Substitutions in a minibinder against a Mesorhizobium DUF4325 protein

The target is a DUF4325 domain-containing protein from Mesorhizobium sp. B2-3-4.

Target sequence: MQEKTMIQFAEFTRFPGAGLREQGGYSGQQFREDILTPALRTAKETGSLVVVNLDGTMGLSTAFSREAFGGLVSRDGFTSAELKALLVIEGEDPSSSVFIKEAWEYIASAKPAAVH

Starting binder sequence: MSELEKFILTDGNSKEDLKEFIRLLREFFKEHNGPSYYEKILTEYEKAVDKGDENALNSLRMIKLEMKEKLKASQ

The two are predicted to dock like this:
Amino acid sequence: MQEKTMIQFAEFTRFPGAGLREQGGYSGQQFREDILTPALRTAKETGSLVVVNLDGTMGLSTAFSREAFGGLVSRDGFTSAELKALLVIEGEDPSSSVFIKEAWEYIASAKPAAVH
Amino acid sequence: MSELEKFILTDGNSKEDLKEFIRLLREFFKEHNGPSYYEKILTEYEKAVDKGDENALNSLRMIKLEMKEKLKASQ
């Protein structure tokens, strides 16, 4: 039985817009750095999943999705393959399928973080 | 050029401008048989804008800006 960390995205914000912290509150960067990446690192260490539920989310700007999800690869050092094993993005709202598809597109297209 | 496209090229970002943005988006999707879920989304944005919800206002400003950038890139 695989354990899961459940993240209800609408509890963070119903109206995601800003990508970077300096562009506004409740940004994609804030979500990634404060909630998503810590959960994914724990899941990687424990062999568990992170589940992000998008129900109740009214919009998902390009800037937000790029920083929140693309940033997992481009900023935080995850690979697309790792994320497919660790991350589930779901929702039953009719609009969720579009947001889920866009999130995975940003993950797939993100350039890997620079090695230092 | 549609009324929506003309509007998104402007710099207006006031509460009143964003209410007009919602109205134009609703009309655009209606005229172009857009996805049916847009009506619920636009209604929730409209409610939040009427209450002065700063997150909803900022979200619409970012969406308007992104649409403006995409429109300019396509010209």
């Amino acid at each position: 039985m695989q354990e899961k960390t459940m993240i209800q995205f609408a509890e963070f914000t119903r109206f995601p817009g800003a990508g970077l912290r300096e562009q506004g509150g409740y940004s994609g960067q804030q979500f990634r750095e404060d909630i998503l990446t810590p959960a994914l690192r724990t899941a990687k260490e424990t062999g568990s999943l992170v589940v992000v539920n998008l129900d109740g989310t009214m919009g998902l700007s390009t800037a937000f999705s790029r920083e929140a999800f693309g940033g997992l690869v481009s900023r935080d050092g995850f690979t697309s393959a790792e994320l497919k094993a660790l991350l589930v993005i779901e929702g039953e709202d009719p609009s969720s399928s579009v947001f889920i598809k866009e999130a995975w597109e940003y993950i797939a297209s993100a350039k890997p973080a620079a090695v230092h | 050029m549609s009324e929506l496209e003309k509007f998104i090229l402007t710099d207006g970002n006031s509460k009143e401008d964003l209410k007009e943005f919602i109205r134009l988006l609703r009309e655009f999707f209606k005229e172009h048989n857009g996805p049916s879920y847009y009506e619920k989304i636009l209604t929730e944005y409209e409610k939040a804008v009427d209450k002065g919800d700063e997150n909803a206002l900022n979200s619409l400003r970012m969406i308007k800006l992104e649409m403006k950038e995409k429109l300019k890139a396509s010209q």

Every structure and binding outcome here comes from computation rather than experiment.

The first variant applies Tyr37Trp/Tyr45Met/Asp53Glu to the starting binder, our initial parent. In helix 3, Tyr37 rests on target Pro94, Ser95 and Val98, and Tyr45 on target Phe15, Met58 and Gly59, while loop residue Asp53 grazes Phe15. The combination is predicted to be harmful, and the parent stays. No reliable complex emerges, so there are no new contacts to read and no single substitution to blame.

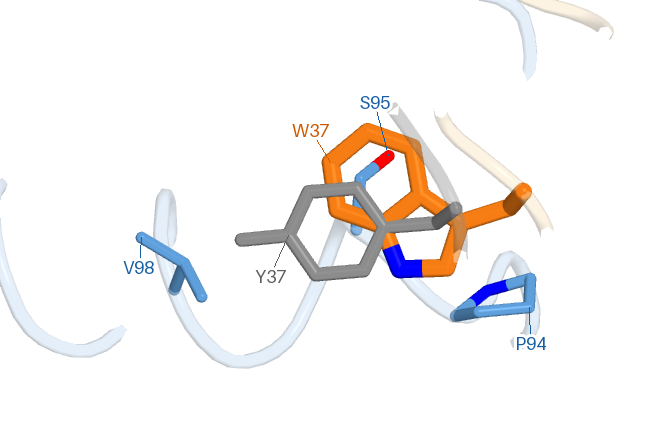
Tyr37Trp on the parent's pose near target Pro94, Ser95 and Val98, with the old side chain gray, the new one orange and target residues blue. Dashes in these pictures mark polar contacts in a single prediction; the text counts only contacts that most of the models share.

Glu66Gln changes a helix 4 residue that lies against target Thr62, hydrogen bonding to it and to the backbone of Thr62 and Ala63. The calculation disfavors it and cannot place the binder with confidence. Glutamine is similar in size but neutral, so in this parent the charged carboxylate may be the better partner for those backbone groups.

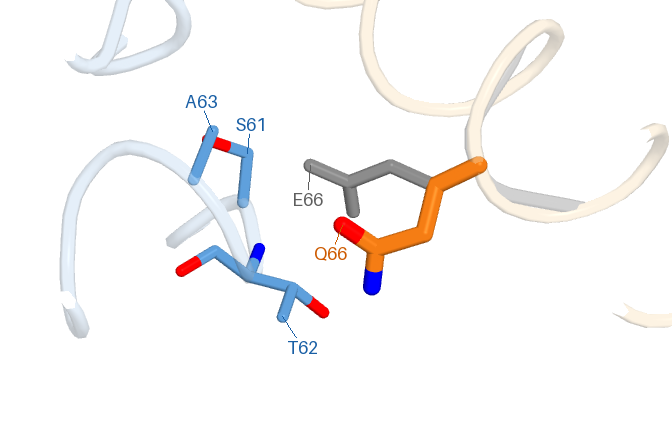
Glu66Gln on the parent's pose, with target Ser61, Thr62 and Ala63.

Tyr37Phe/Glu44Val/Ser59Ile/Glu66Leu alters the residues facing target Pro94 and Thr62, plus two others. Binder Glu44 forms a salt bridge with target Arg14 and touches Met58, while binder Ser59 touches Phe15 and hydrogen bonds to the Pro16 backbone. This set is expected to hurt, and its docking is uncertain. All four replacements are nonpolar, so lost polar bonds are a plausible cause.

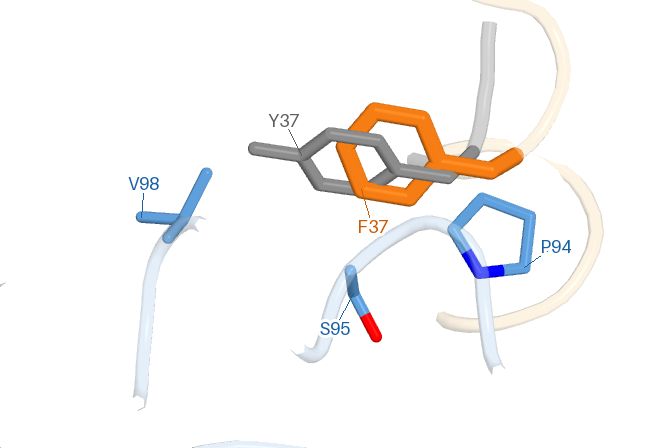
Tyr37Phe on the parent's pose, with target Pro94, Ser95 and Val98.

In Tyr37Ala/Tyr45Trp/Ala48Phe/Asn55Leu, both interface tyrosines change, along with Ala48, which touches target Phe15, and Asn55, which touches target Tyr26. The result is a poorer predicted binder with no dependable pose. Two larger rings may crowd Phe15, or alanine may leave the Pro94 patch uncovered.

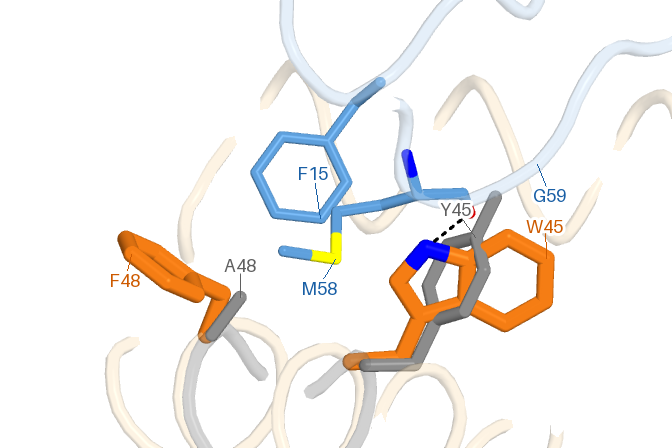
Tyr45Trp and Ala48Phe, with target Phe15, Met58 and Gly59.

Tyr37Phe/Asn55Gln/Ala56Trp revisits the residues against target Pro94 and Tyr26 and adds Ala56, a helix 4 neighbor of target Phe15. Together they are predicted to destabilize the complex, leaving its arrangement unresolved. Alanine to tryptophan is by far the biggest change in size, which makes it a suspect, though it is not tested alone.

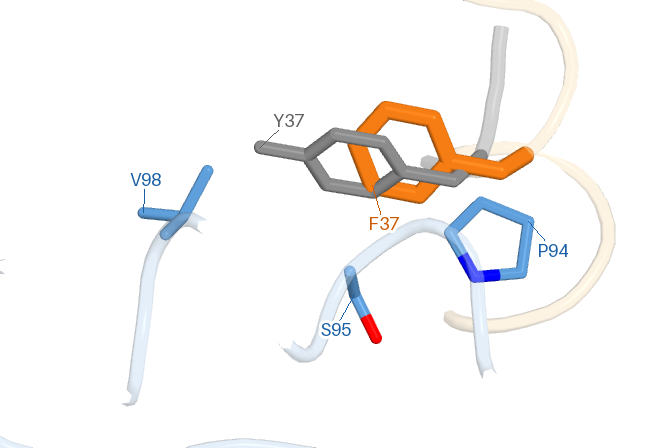
Tyr37Phe superimposed on the parent's pose beside target Pro94, Ser95 and Val98.

Glu66Ile replaces only the glutamate bonded to target Thr62 and Ala63. It is predicted to be harmful, and no trustworthy pose remains. An isoleucine side chain cannot form hydrogen bonds, which probably leaves polar target groups without a partner.

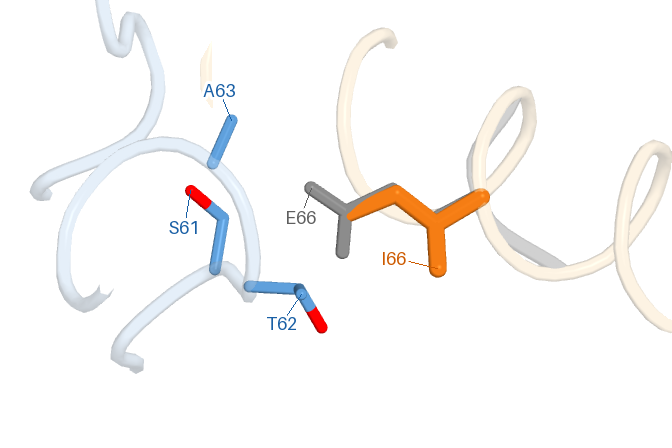
Glu66Ile on the parent's pose, with target Ser61, Thr62 and Ala63.

Glu44Arg acts on the helix 3 residue paired with target Arg14 and touching Met58. The calculation disfavors the variant and finds no convincing binding mode. The likely reason is electrostatic: an attractive pair becomes two positive charges facing each other.

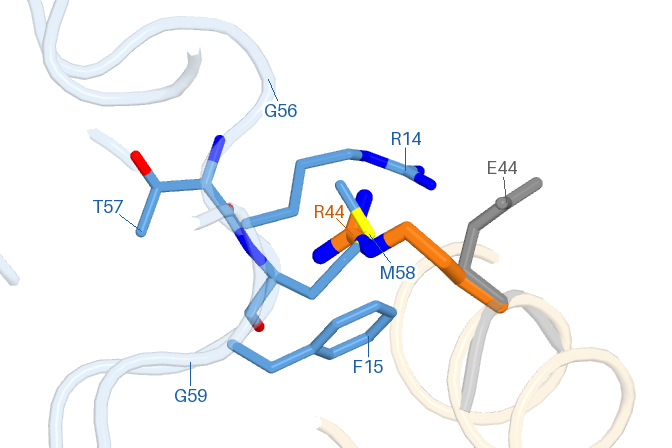
Glu44Arg, with target Arg14, Phe15 and Met58 among the residues drawn.

Asn58Ser/Ser59Ile/Lys70Ser falls entirely in helix 4. Asn58 brushes target Ala18, Gln23 and Gly24, Ser59 sits at target Phe15 and Pro16, and Lys70 only just reaches target Thr62. These substitutions are expected to hurt, and the binder's placement becomes doubtful. Branched isoleucine may fit badly beside Phe15, but the other two changes could also contribute.

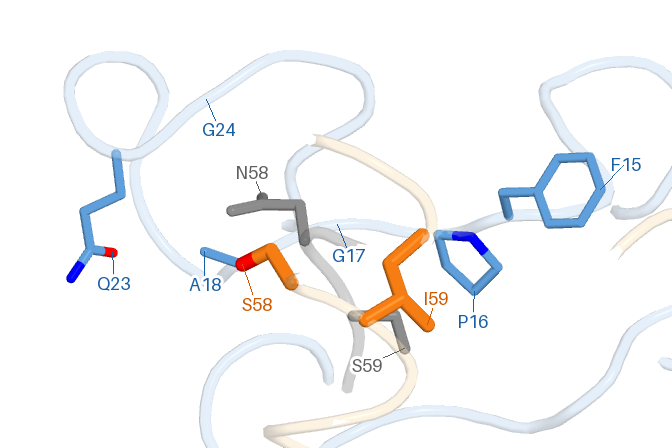
Ser59Ile and Asn58Ser, with target Phe15 through Ala18, Gln23 and Gly24.

Tyr37Lys/Asn58Asp/Ser59Trp changes the ring on target Pro94, the light contact near target Gln23 and the serine beside target Phe15. This is a poorer predicted binder, again lacking a credible pose. A charge on a largely nonpolar patch and a bulky ring replacing a small residue are both possible causes.

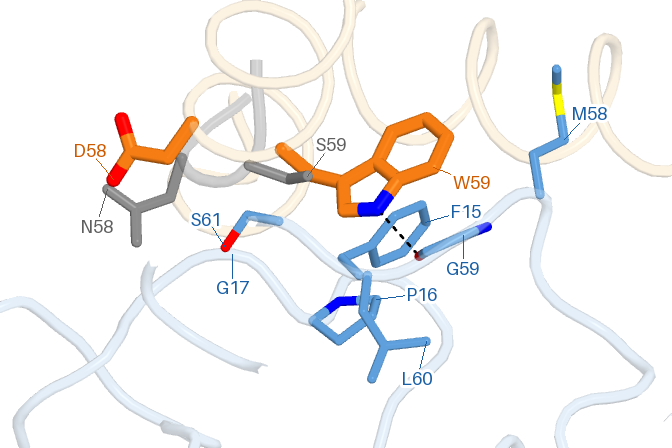
Ser59Trp and Asn58Asp, with target Phe15, Pro16, Gly17 and Met58 through Ser61.

Asn55Gln now appears by itself, at the helix 4 position touching target Tyr26. It is expected to help, and this variant becomes the parent. Gln55 keeps the Tyr26 contact, adds one with target Phe15 and hydrogen bonds to target Thr13. The extra methylene apparently gives the amide the reach it needs. The earlier triple variant included this substitution, showing how companions can mask a useful change.

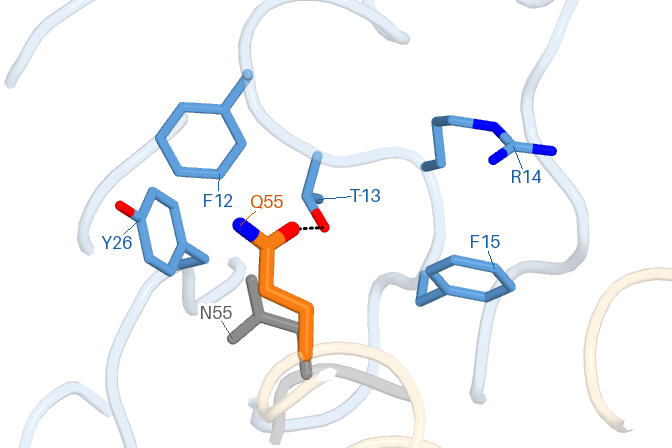
Asn55Gln, with target Phe12, Thr13, Arg14, Phe15 and Tyr26.

Ala56Val adds two methyl groups to a residue lying against target Phe15. On the new parent, it is predicted to destabilize the complex severely, and no reliable pose is found. There seems to be little spare room here, which also fits the earlier result with tryptophan. Valine's lower preference for helices may add to the cost.

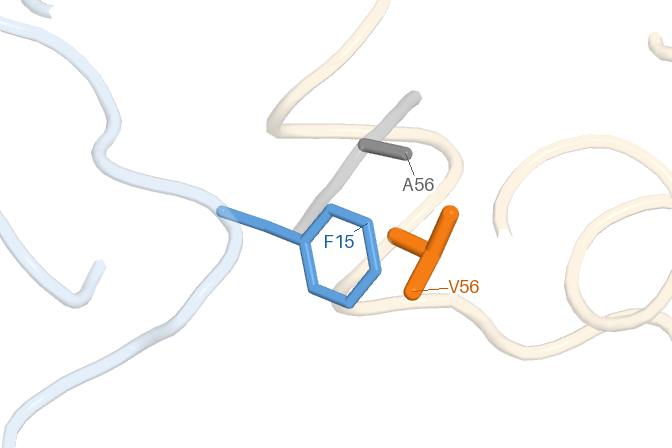
Ala56Val beside target Phe15.

Gln55Phe exchanges the side chain that bonds to target Thr13 and touches Phe15 and Tyr26. The calculation strongly disfavors it and leaves the docking unsettled. Despite the aromatic neighbors, this spot appears to suit a flexible amide better than a rigid ring that cannot supply the Thr13 bond.

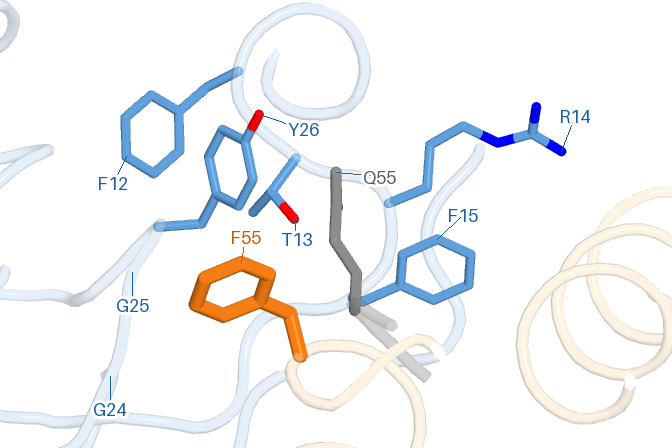
Gln55Phe, with target Thr13, Phe15 and Tyr26 among the residues drawn.

Tyr37Gln/Ala48Lys/Gln55Met/Glu66Tyr spans the interface. In this parent, the old residues meet target Pro94 and Ser95 (Tyr37), Phe15 (Ala48), Thr13, Phe15 and Tyr26 (Gln55), and Thr62 and Ala63 (Glu66). The variant is a much poorer predicted binder, without a well-defined complex. Several packing contacts and hydrogen bonds are disturbed at once, so the cause cannot be narrowed down.

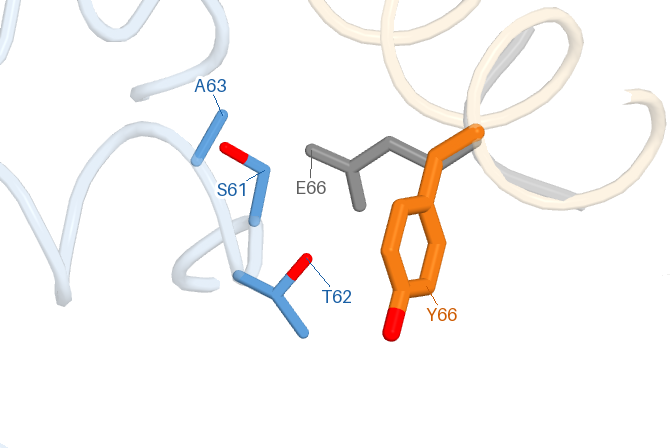
Glu66Tyr on the parent's pose, with target Ser61, Thr62 and Ala63.

Tyr37Ile tests the residue on target Pro94 and Ser95 in isolation. It is expected to hurt, so tyrosine stays. Ile37 touches the same two residues, and the contacts alone do not explain the difference. A flat aromatic ring may cover proline better than a branched aliphatic side chain does.

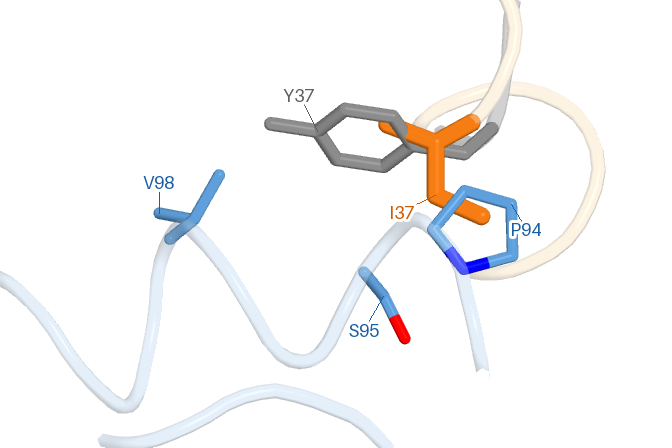
Tyr37Ile, with target Pro94, Ser95 and Val98.

Leu25Ser/Tyr37Trp/Asn58His/Ser59Ala includes two residues without lasting target contacts in this parent, Leu25 in helix 2 and Asn58. Tyr37 covers target Pro94 and Ser95, and Ser59 touches target Phe15 and bonds to the Pro16 backbone. The calculation strongly favors this variant, and all four substitutions are carried forward.

Trp37 extends across target Pro94, Ser95, Val98 and Phe99. His58 hydrogen bonds to the backbone of target Gln23 and Gly24 and lies against Gly24 and Gly25. Ala59 keeps the Phe15 contact without the Pro16 bond, and Ser25 makes no steady contact. Elsewhere, binder Glu66 gains contact with target Ala63 and a salt bridge with target Arg66, binder Lys70 bonds to target Thr62, and binder Gln55 loses touch with Phe15. Broader packing and new hydrogen bonds plausibly explain the gain, but no substitution can claim it alone. Trp37 was also in the disfavored first variant, so it does not guarantee a gain.

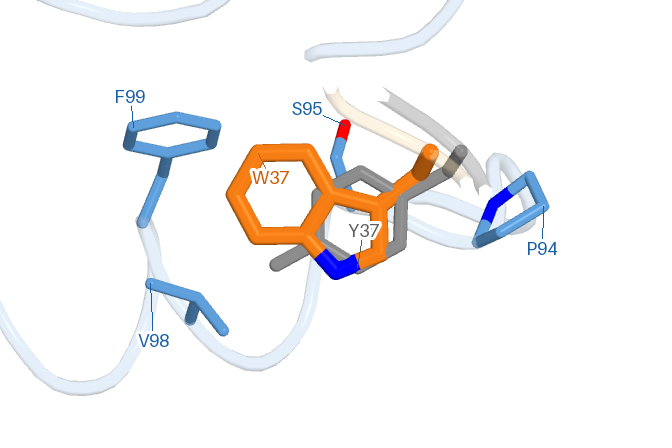
Tyr37Trp, with target Pro94, Ser95, Val98 and Phe99.

Glu66Gln/Met67Asn/Leu71Ile changes the helix 4 glutamate, now touching target Ala63 and paired with target Arg66, and two residues with no consistent target contact. The set is predicted to stabilize the complex and becomes the parent. Gln66 gives up the salt bridge but still touches Ala63, and it hydrogen bonds to target Ser61 and the backbone of Gly17 and Ala63. Asn67 and Ile71 make no steady contact. Binder Lys70 settles against target Thr62 and no longer sits near the like charge of Arg66, while binder Ile63 loses its contact with Ser61.

An amide can both donate and accept hydrogen bonds, which may suit this site. Yet Glu66Gln alone was disfavored in the starting binder, so any benefit seems to depend on the surrounding substitutions.

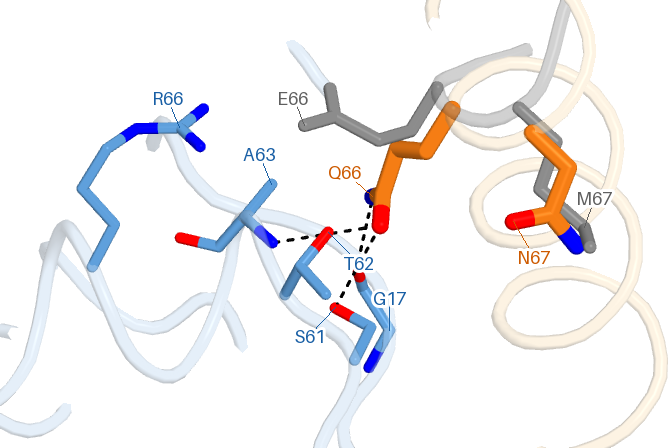
Glu66Gln and Met67Asn, with target Gly17, Ser61, Thr62, Ala63 and Arg66.

Glu44Gln/Ala56Glu/Ile63Val alters the partner of target Arg14, the alanine against target Phe15 and a residue that only skims target Ser61. It is predicted to be very harmful, with no secure pose, and is dropped. Neutralizing position 44 and enlarging position 56 both echo earlier losses, though their shares are unknown.

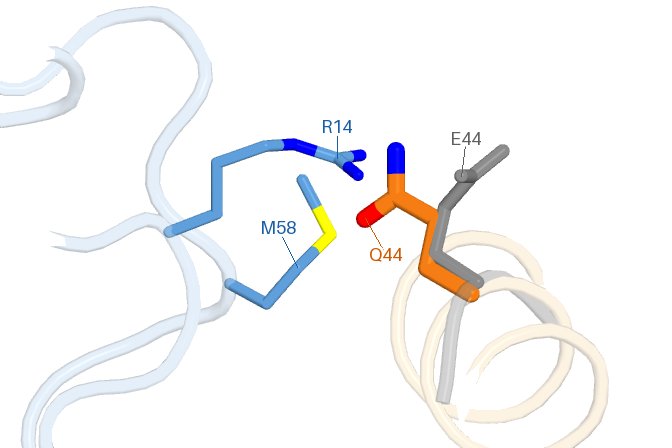
Glu44Gln on the parent's pose, with target Arg14 and Met58.

Glu44Lys/Tyr45Met/Gln55Lys/Lys70Thr replaces residues that contact target Arg14 and Met58 (Glu44), Phe15 and Met58 (Tyr45), Thr13 and Tyr26 (Gln55), and Thr62 (Lys70). This is expected to hurt badly, so the parent is kept. The binder cannot be placed reliably. Two new positive charges near Arg14 may be responsible, as may the loss of the tyrosine ring or of lysine's reach to Thr62.

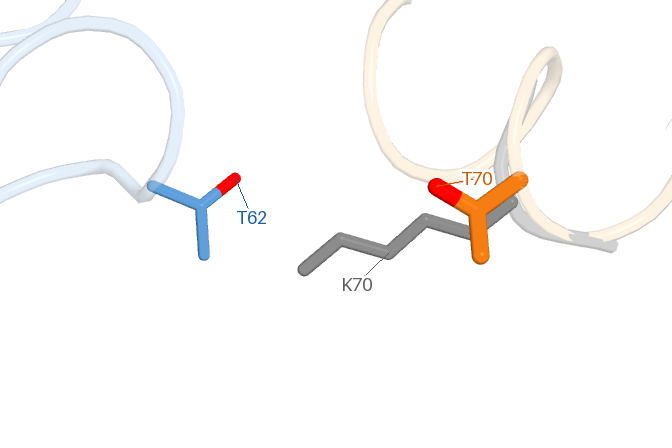
Lys70Thr on the parent's pose, with target Thr62.

The best design carries Leu25Ser/Tyr37Trp/Asn55Gln/Asn58His/Ser59Ala/Glu66Gln/Met67Asn/Leu71Ile. It is a far better predicted binder than the start, and its interface is modelled with confidence.

Final binder sequence: MSELEKFILTDGNSKEDLKEFIRLSREFFKEHNGPSWYEKILTEYEKAVDKGDEQALHALRMIKLQNKEKIKASQ

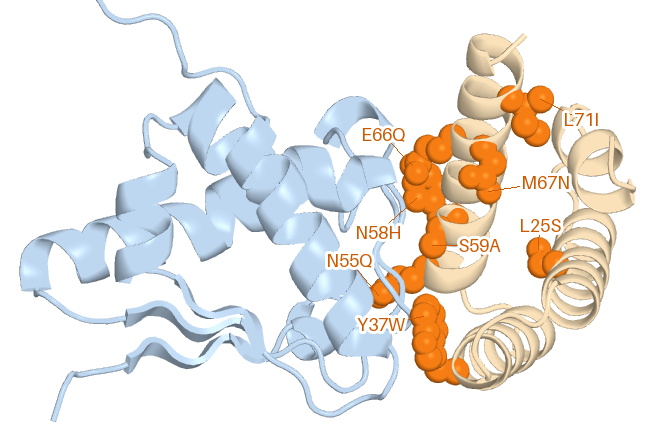
The whole final complex, with the target pale blue, the binder pale orange and side chains that differ from the start as orange spheres.

The predictions favor a binder that surrounds target Phe15 with Tyr45 and small side chains at positions 48, 56 and 59, all alanine in the best design. Binder Ile41 and Tyr45 cover target Met58, and binder Met62 lies on target Gly17 and Ala18. Position 37 appears to want an aromatic ring over target Pro94 and Ser95, with tryptophan also reaching Val98 and Phe99.

Around this packing, the calculation favors well-placed polar groups: Glu44 opposite target Arg14, Gln55 reaching target Thr13, His58 at the target Gln23 backbone, and Lys70 at target Thr62. Position 66 suits a hydrogen-bonding side chain near target Ser61 to Ala63, glutamate in the starting binder and glutamine in the final one. The clearest things to avoid, each disfavored on its own, are arginine at 44, valine at 56, phenylalanine at 55 and isoleucine at 37 or 66. Bulky residues at 48 and 59 also look unpromising, although they were only tried alongside other substitutions.